The target is the ribonuclease VapC.

Target sequence: MVVDTSAVIAILWNEPERHPFVAAVQADATRLISAGSALEAAVVVMRRTGPETASRAAAELDAVMNQLGLAIEPVTAAQAGIAREAYRRYGKGCHRAGLNFGDCLAYALAKDSDEPLLFKGGDFALTDVIPVPVKPGTMP

Starting binder sequence: MSEEEREEMRKKVREAIEVLREVDDKLYEILNYLRARGAPPEDVLNVSSAHFFVLFAIHELNKML

Co-folded model of the target and the binder:
């Protein structure tokens, strides 16, 4: 699977989706995250904790991604092409899916690796990405 | 509010931040302990979330200084 920023943040912030997301990650032998999504997650946690503690917050994010066994994948030229086409088809202002910059990078890794995507929210559900199946009963 | 009242408020806020930094250091010690022992993922994630919430609280209080 590929793990989107939204799923990493749901796990870190103990959102209702944490338990089913961790279970889904643990059940898959392939566990990828785009370098773009890893940076986006770091920006989120550093903004929420502020500049004084940003290094400690980023280090804890790295420890959690390691514990989940996430492999950070580079953003390649091929993925930039896939992400650009994803933005044309599903991007904010072009489609009701409304994918942003970071969404297109997670989408591109999922397409390039032929892997399903783990995400929170409805944006990707309106695209042709294959979602990771998540057990019912704790979804918002 | 007088300058004296504002300075007294900032002193109280700094004291609260120092307590939270001590809690943060303790949570970091707990995380290191749990990870070294291969603790269940749920236990580590609970302490990790508490760690982020303490860092967030420190940040909110720093806005008052």

Every structure and outcome here is a computed prediction about the binding interface, and none is measured.

We begin with histidine in place of Asn62, on the binder's second helix. The starting design has no reliable pose, so we cannot say what the asparagine touches. The replacement is predicted to be affinity-neutral. Histidine rests against the target's Glu52, but the start remains the running best.

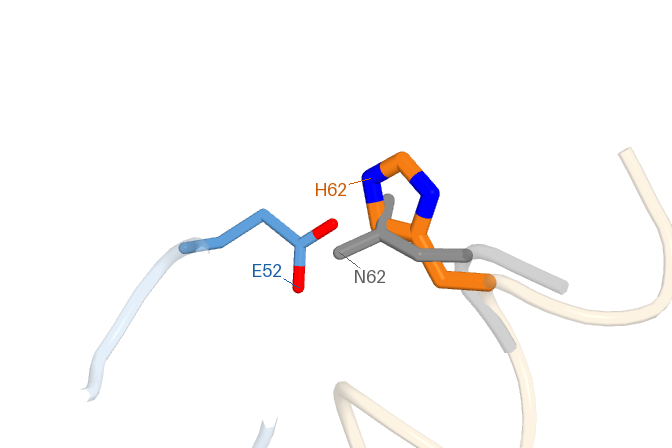
Histidine in place of Asn62 near target Glu52, with old side chains in gray, new ones in orange and target residues in blue. Here and below, any dashes link polar atoms that lie close in one sampled model; a bond that most other predictions lack is treated as absent in the text.

Next is phenylalanine in place of Leu31, a first-helix residue whose partners are likewise unknown. This appears to have no effect on predicted binding. The larger ring leaves the pose uncertain.

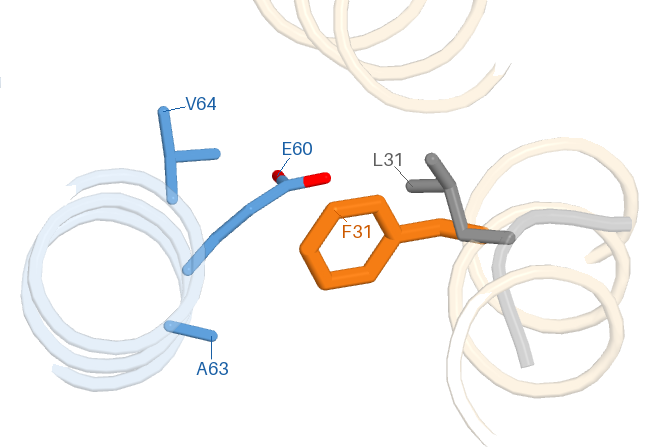
Phenylalanine in place of Leu31, with target Glu60, Ala63 and Val64.

Now take methionine in place of Ser49, on the second helix, again without contacts to go on. In the model, the change seems to hurt. No pose settles, though exchanging a small hydroxyl group for a long, greasy chain may cost room or hydrogen bonds.

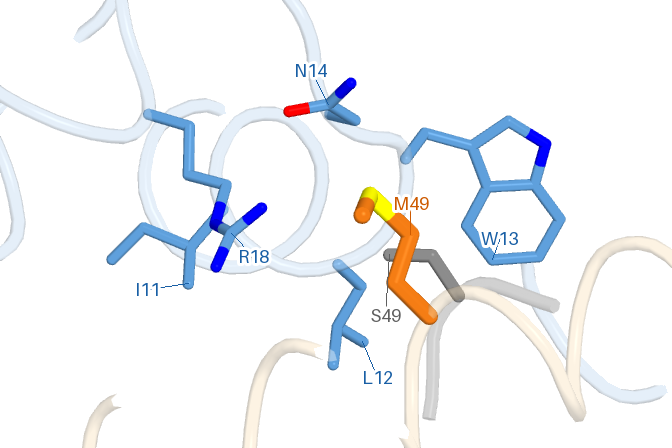
Methionine in place of Ser49, with target Ile11, Leu12, Trp13, Asn14 and Arg18.

Back on the first helix, we try glycine in place of Arg21, which has no established partner. The variant is expected to associate about as readily as the running best. Glycine makes no lasting contact, suggesting that the arginine contributes little at this stage.

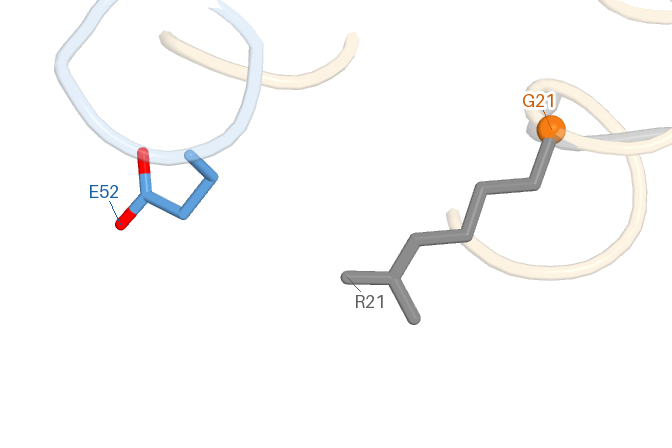
Glycine in place of Arg21, with target Glu52.

The next trial pairs aspartate in place of Pro41 with lysine in place of Leu45, both on the second helix and neither reliably located against the target. Affinity is estimated to be lower than that of the running best. The pose stays unresolved. Charging two nonpolar positions may be costly, but we cannot divide the blame.

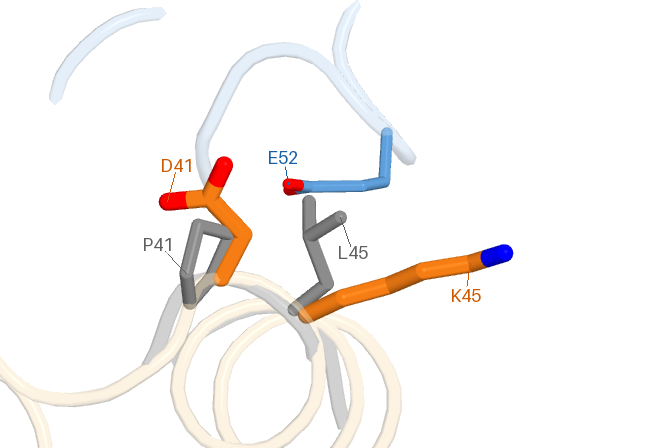
Aspartate in place of Pro41 and lysine in place of Leu45, with target Glu52 and the old binder laid onto the new pose.

Further along that helix comes leucine in place of Phe52, whose contacts are undetermined. The prediction classes this as affinity-neutral. The side chain remains hydrophobic, and the docking remains too uncertain to interpret.

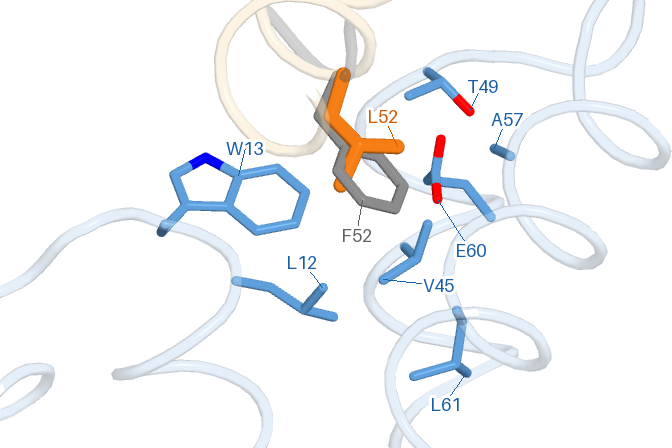
Leucine in place of Phe52, with target Leu12, Trp13, Val45, Thr49, Ala57, Glu60 and Leu61.

Here we combine valine in place of Leu45 with glycine in place of Leu55, two second-helix leucines with no assigned partners. Together they appear to impair modelled binding. There is no dependable pose to consult, but both remove hydrophobic surface and both suit a helix less well than leucine, so either could be responsible.

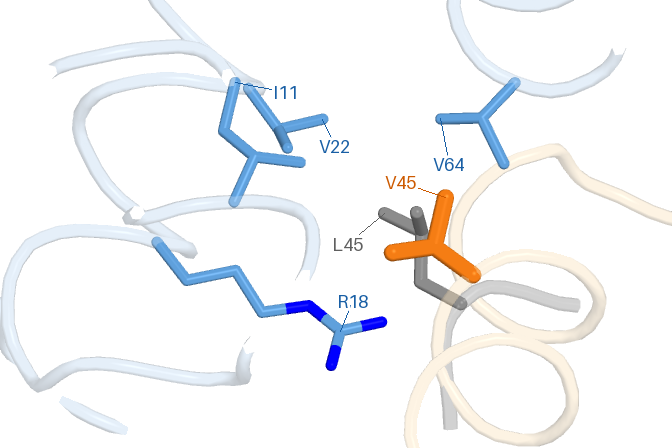
Valine in place of Leu45, with target Ile11, Arg18, Val22 and Val64.

Consider isoleucine in place of Asp25, on the first helix, where we cannot yet name a contact. The change seems to do nothing to predicted affinity. Removing the charge leaves the binder's placement as unclear as before.

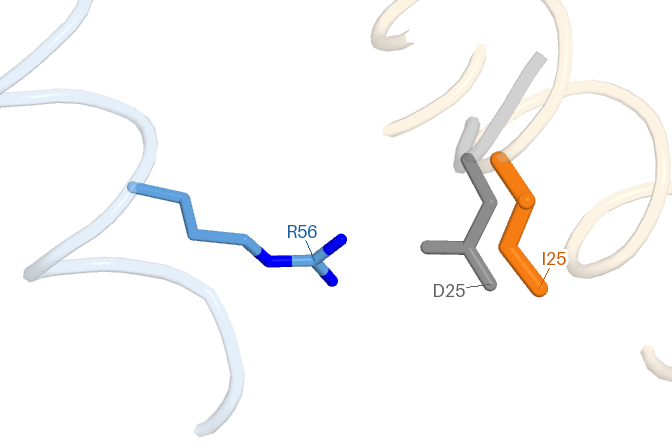
Isoleucine in place of Asp25, with target Arg56.

Then come aspartate in place of Asn46 and asparagine in place of Ser48, second-helix residues without known partners. This variant is computed to associate as readily as the running best. Both positions stay polar, and no trustworthy pose emerges.

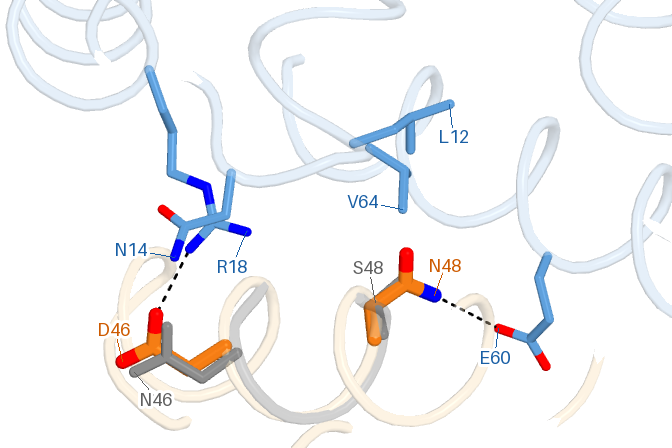
Aspartate in place of Asn46 and asparagine in place of Ser48, with target Leu12, Asn14, Arg18, Glu60 and Val64.

We turn to serine in place of His59, late in the second helix, its contacts also unresolved. Estimated affinity is close to that of the running best. The structure is too doubtful to tell us why.

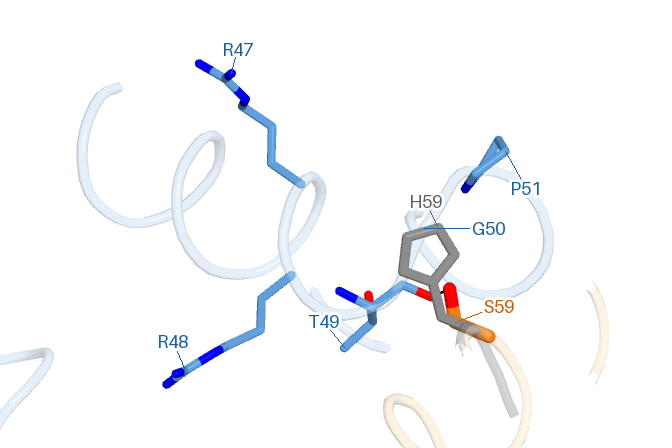
Serine in place of His59, with target Arg47, Arg48, Thr49, Gly50 and Pro51.

Phenylalanine in place of Leu31 returns, now with isoleucine in place of Leu45; neither leucine has a defined partner. The pair is predicted to be affinity-neutral. The pose is still unsettled, but this variant keeps a large hydrophobic residue at 45, which the two poorer variants at that position do not.

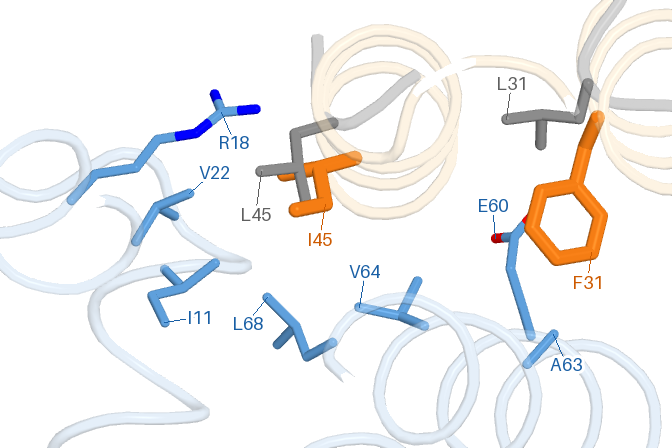
Phenylalanine in place of Leu31 and isoleucine in place of Leu45, with target Ile11, Arg18, Val22, Glu60, Ala63, Val64 and Leu68.

Now we try glutamate in place of Asp25, still with no contacts to read. It appears to leave modelled binding unchanged. Lengthening the acid does no more to settle the pose than isoleucine does.

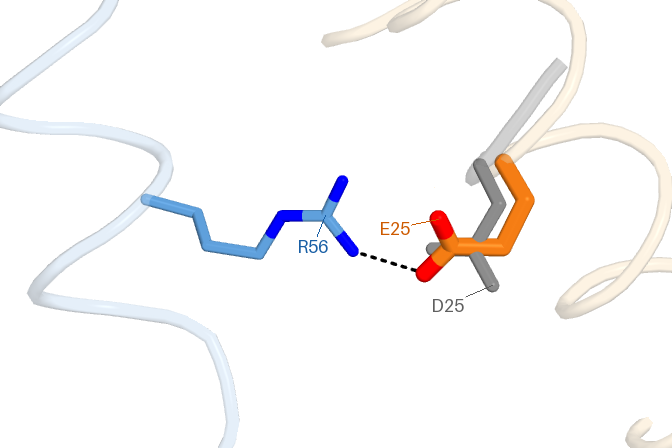
Glutamate in place of Asp25, with target Arg56.

Next is leucine in place of Pro41, near the start of the second helix, where the proline's partners are unknown. The change seems to help predicted binding, and this becomes the running best. We now have a credible pose, with leucine against the target's Gln67. It probably offers more nonpolar surface, and losing the proline may also alter how the helix begins.

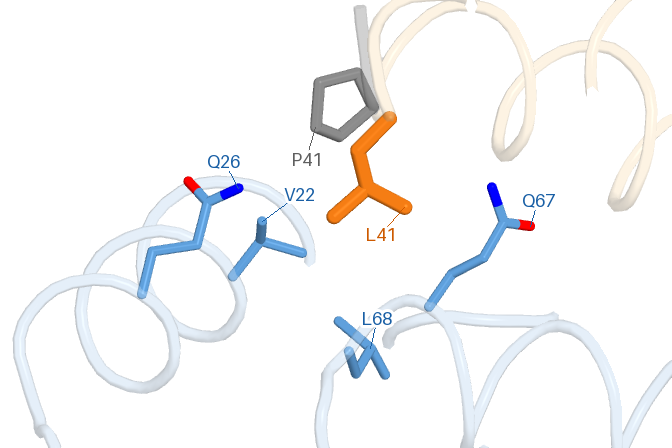
Leucine in place of Pro41, with target Val22, Gln26, Gln67 and Leu68.

Keeping Leu41, we try lysine in place of Arg21, which now forms a salt bridge with the target's Glu52. The variant is expected to associate about as readily as the running best, so arginine stays. Lysine keeps the charge but finds no steady partner, which suggests the bridge is worth little.

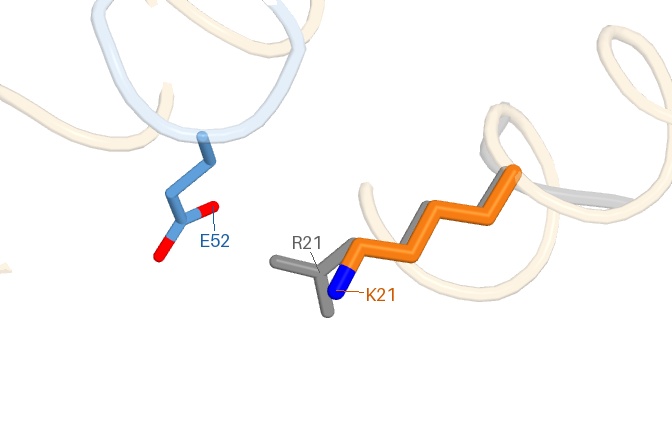
Lysine in place of Arg21, with target Glu52.

The following trial combines phenylalanine in place of Arg21 with asparagine in place of His59. The arginine pairs with the target's Glu52, while the histidine lies against its Thr49 and Gly50. Affinity is estimated to be higher than that of the running best, and both replacements carry forward.

Phenylalanine lies across the target's Glu52, Thr53 and Arg56. Asparagine keeps the Thr49 contact and hydrogen-bonds to the backbone of the target's Arg48. Elsewhere, binder Glu42 meets target His19, binder Phe56 meets target Trp13 and Thr49, and binder His51 leaves target Arg56. Broader packing and the backbone bond are both plausible causes, and neither replacement is tested alone.

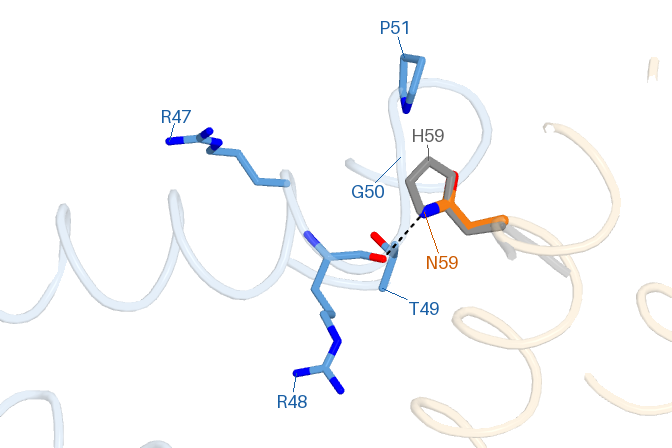
Asparagine in place of His59, with target Arg47, Arg48, Thr49, Gly50 and Pro51.

Now consider alanine in place of Ser48, which both touches and hydrogen-bonds to the target's Glu60. The replacement is predicted to be affinity-reducing, so serine stays. Alanine still touches Glu60 but has no hydroxyl to offer it, and the lost bond is the likely cost. That fits the earlier tolerance of asparagine, another donor, although that trial has a second replacement and an uncertain pose.

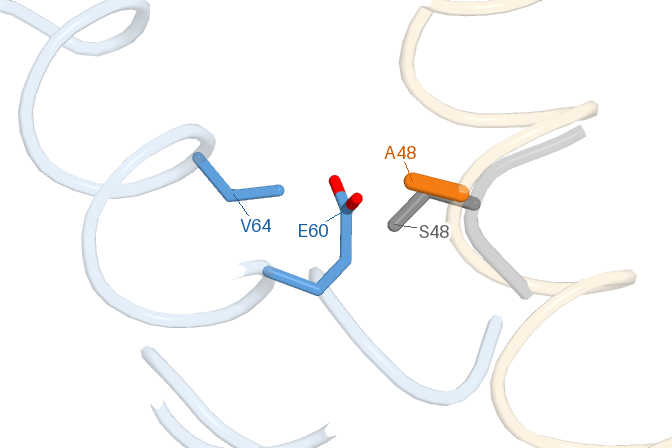
Alanine in place of Ser48, with target Glu60 and Val64.

One helical turn along, we try arginine in place of His51, which also leans on the target's Glu60. This appears to improve modelled binding and gives a new running best. Arginine forms a salt bridge with Glu60, which presumably outweighs its closeness to the like charge of the target's Arg56. Binder Val44 also gains contact with target Gln67, and binder Ile58 with target Thr53.

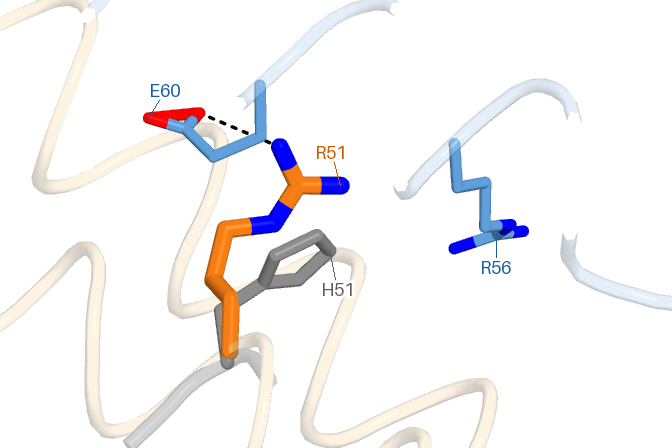
Arginine in place of His51, with target Arg56 and Glu60.

Then we have aspartate in place of Glu42, a second-helix residue that only grazes the target's His19. The change seems to do nothing in the prediction, and glutamate stays. The shorter acid brushes His19 just as lightly, so this position probably bears little load.

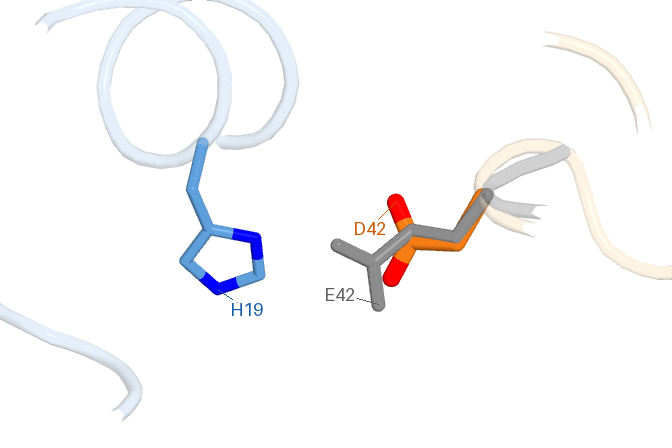
Aspartate in place of Glu42, with target His19.

We move to glutamate in place of the binder's Phe56, whose ring rests on the target's Trp13, Arg48 and Thr49. The variant is computed to associate more readily than the running best, and it takes over. Glutamate gives up Thr49, keeps contact with Trp13 and Arg48, and adds a hydrogen bond to Trp13. An acid can accept a bond from the tryptophan's ring NH, which likely explains the gain. The nearby arginine may welcome the charge too, though no salt bridge appears.

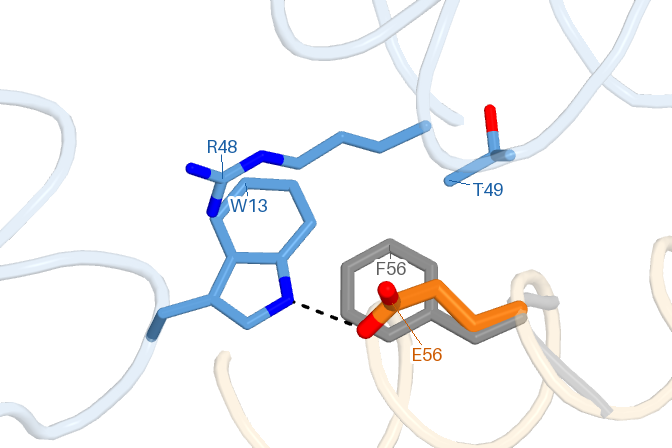
Glutamate in place of Phe56, with target Trp13, Arg48 and Thr49.

That makes this the best design overall, carrying Phe21, Leu41, Arg51, Glu56 and Asn59. It has a confidently modelled interface and is predicted to bind far better than the start.

Final binder sequence: MSEEEREEMRKKVREAIEVLFEVDDKLYEILNYLRARGAPLEDVLNVSSARFFVLEAINELNKML

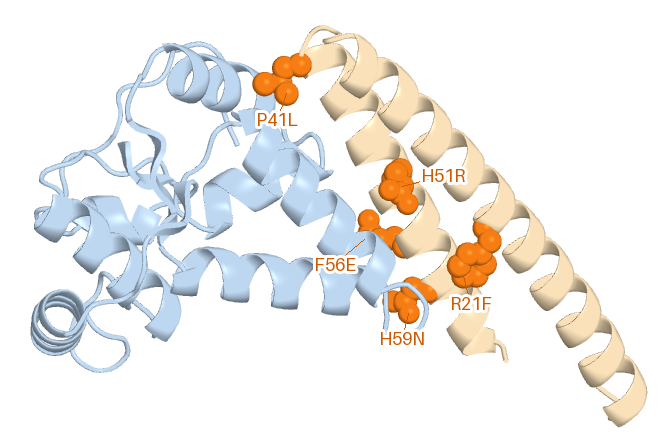
The whole final complex, with the target pale blue, the binder pale orange and side chains that differ from the start as orange spheres.

So what does this target want? The predictions favor a helix with large hydrophobic side chains along one face. Binder Leu41 meets target Gln26 and Gln67, and Leu45 sits among target Ile11, Arg18, Val22 and Val64. Binder Phe52 covers target Leu12, Trp13, Val45, Ala57 and Glu60, while Leu55 lies on target Thr49, Thr53, Arg56 and Ala57. From the other helix, Phe21 adds a ring over target Glu52, Thr53 and Arg56.

Around that face, the predictions favor matched polar groups. The target's Glu60 takes a hydroxyl from binder Ser48 and positive charges from Arg51 and Arg35, and its Arg56 pairs with binder Asp24 and Asp25. The target's Trp13 suits an acceptor at binder position 56, and the backbone of its Arg48 bonds to binder Asn59. Binder Asn46 and Ser49 bond to target Arg18, with Ser49 also reaching the backbone of Leu12. Several of these contacts are seen only in the model and never tested individually.

The predictions argue against removing the hydroxyl at binder position 48 or keeping proline at 41. With less certainty, because the poses are unresolved, they also disfavor methionine at 49, charging 41 and 45 together, and shrinking 45 and 55 together.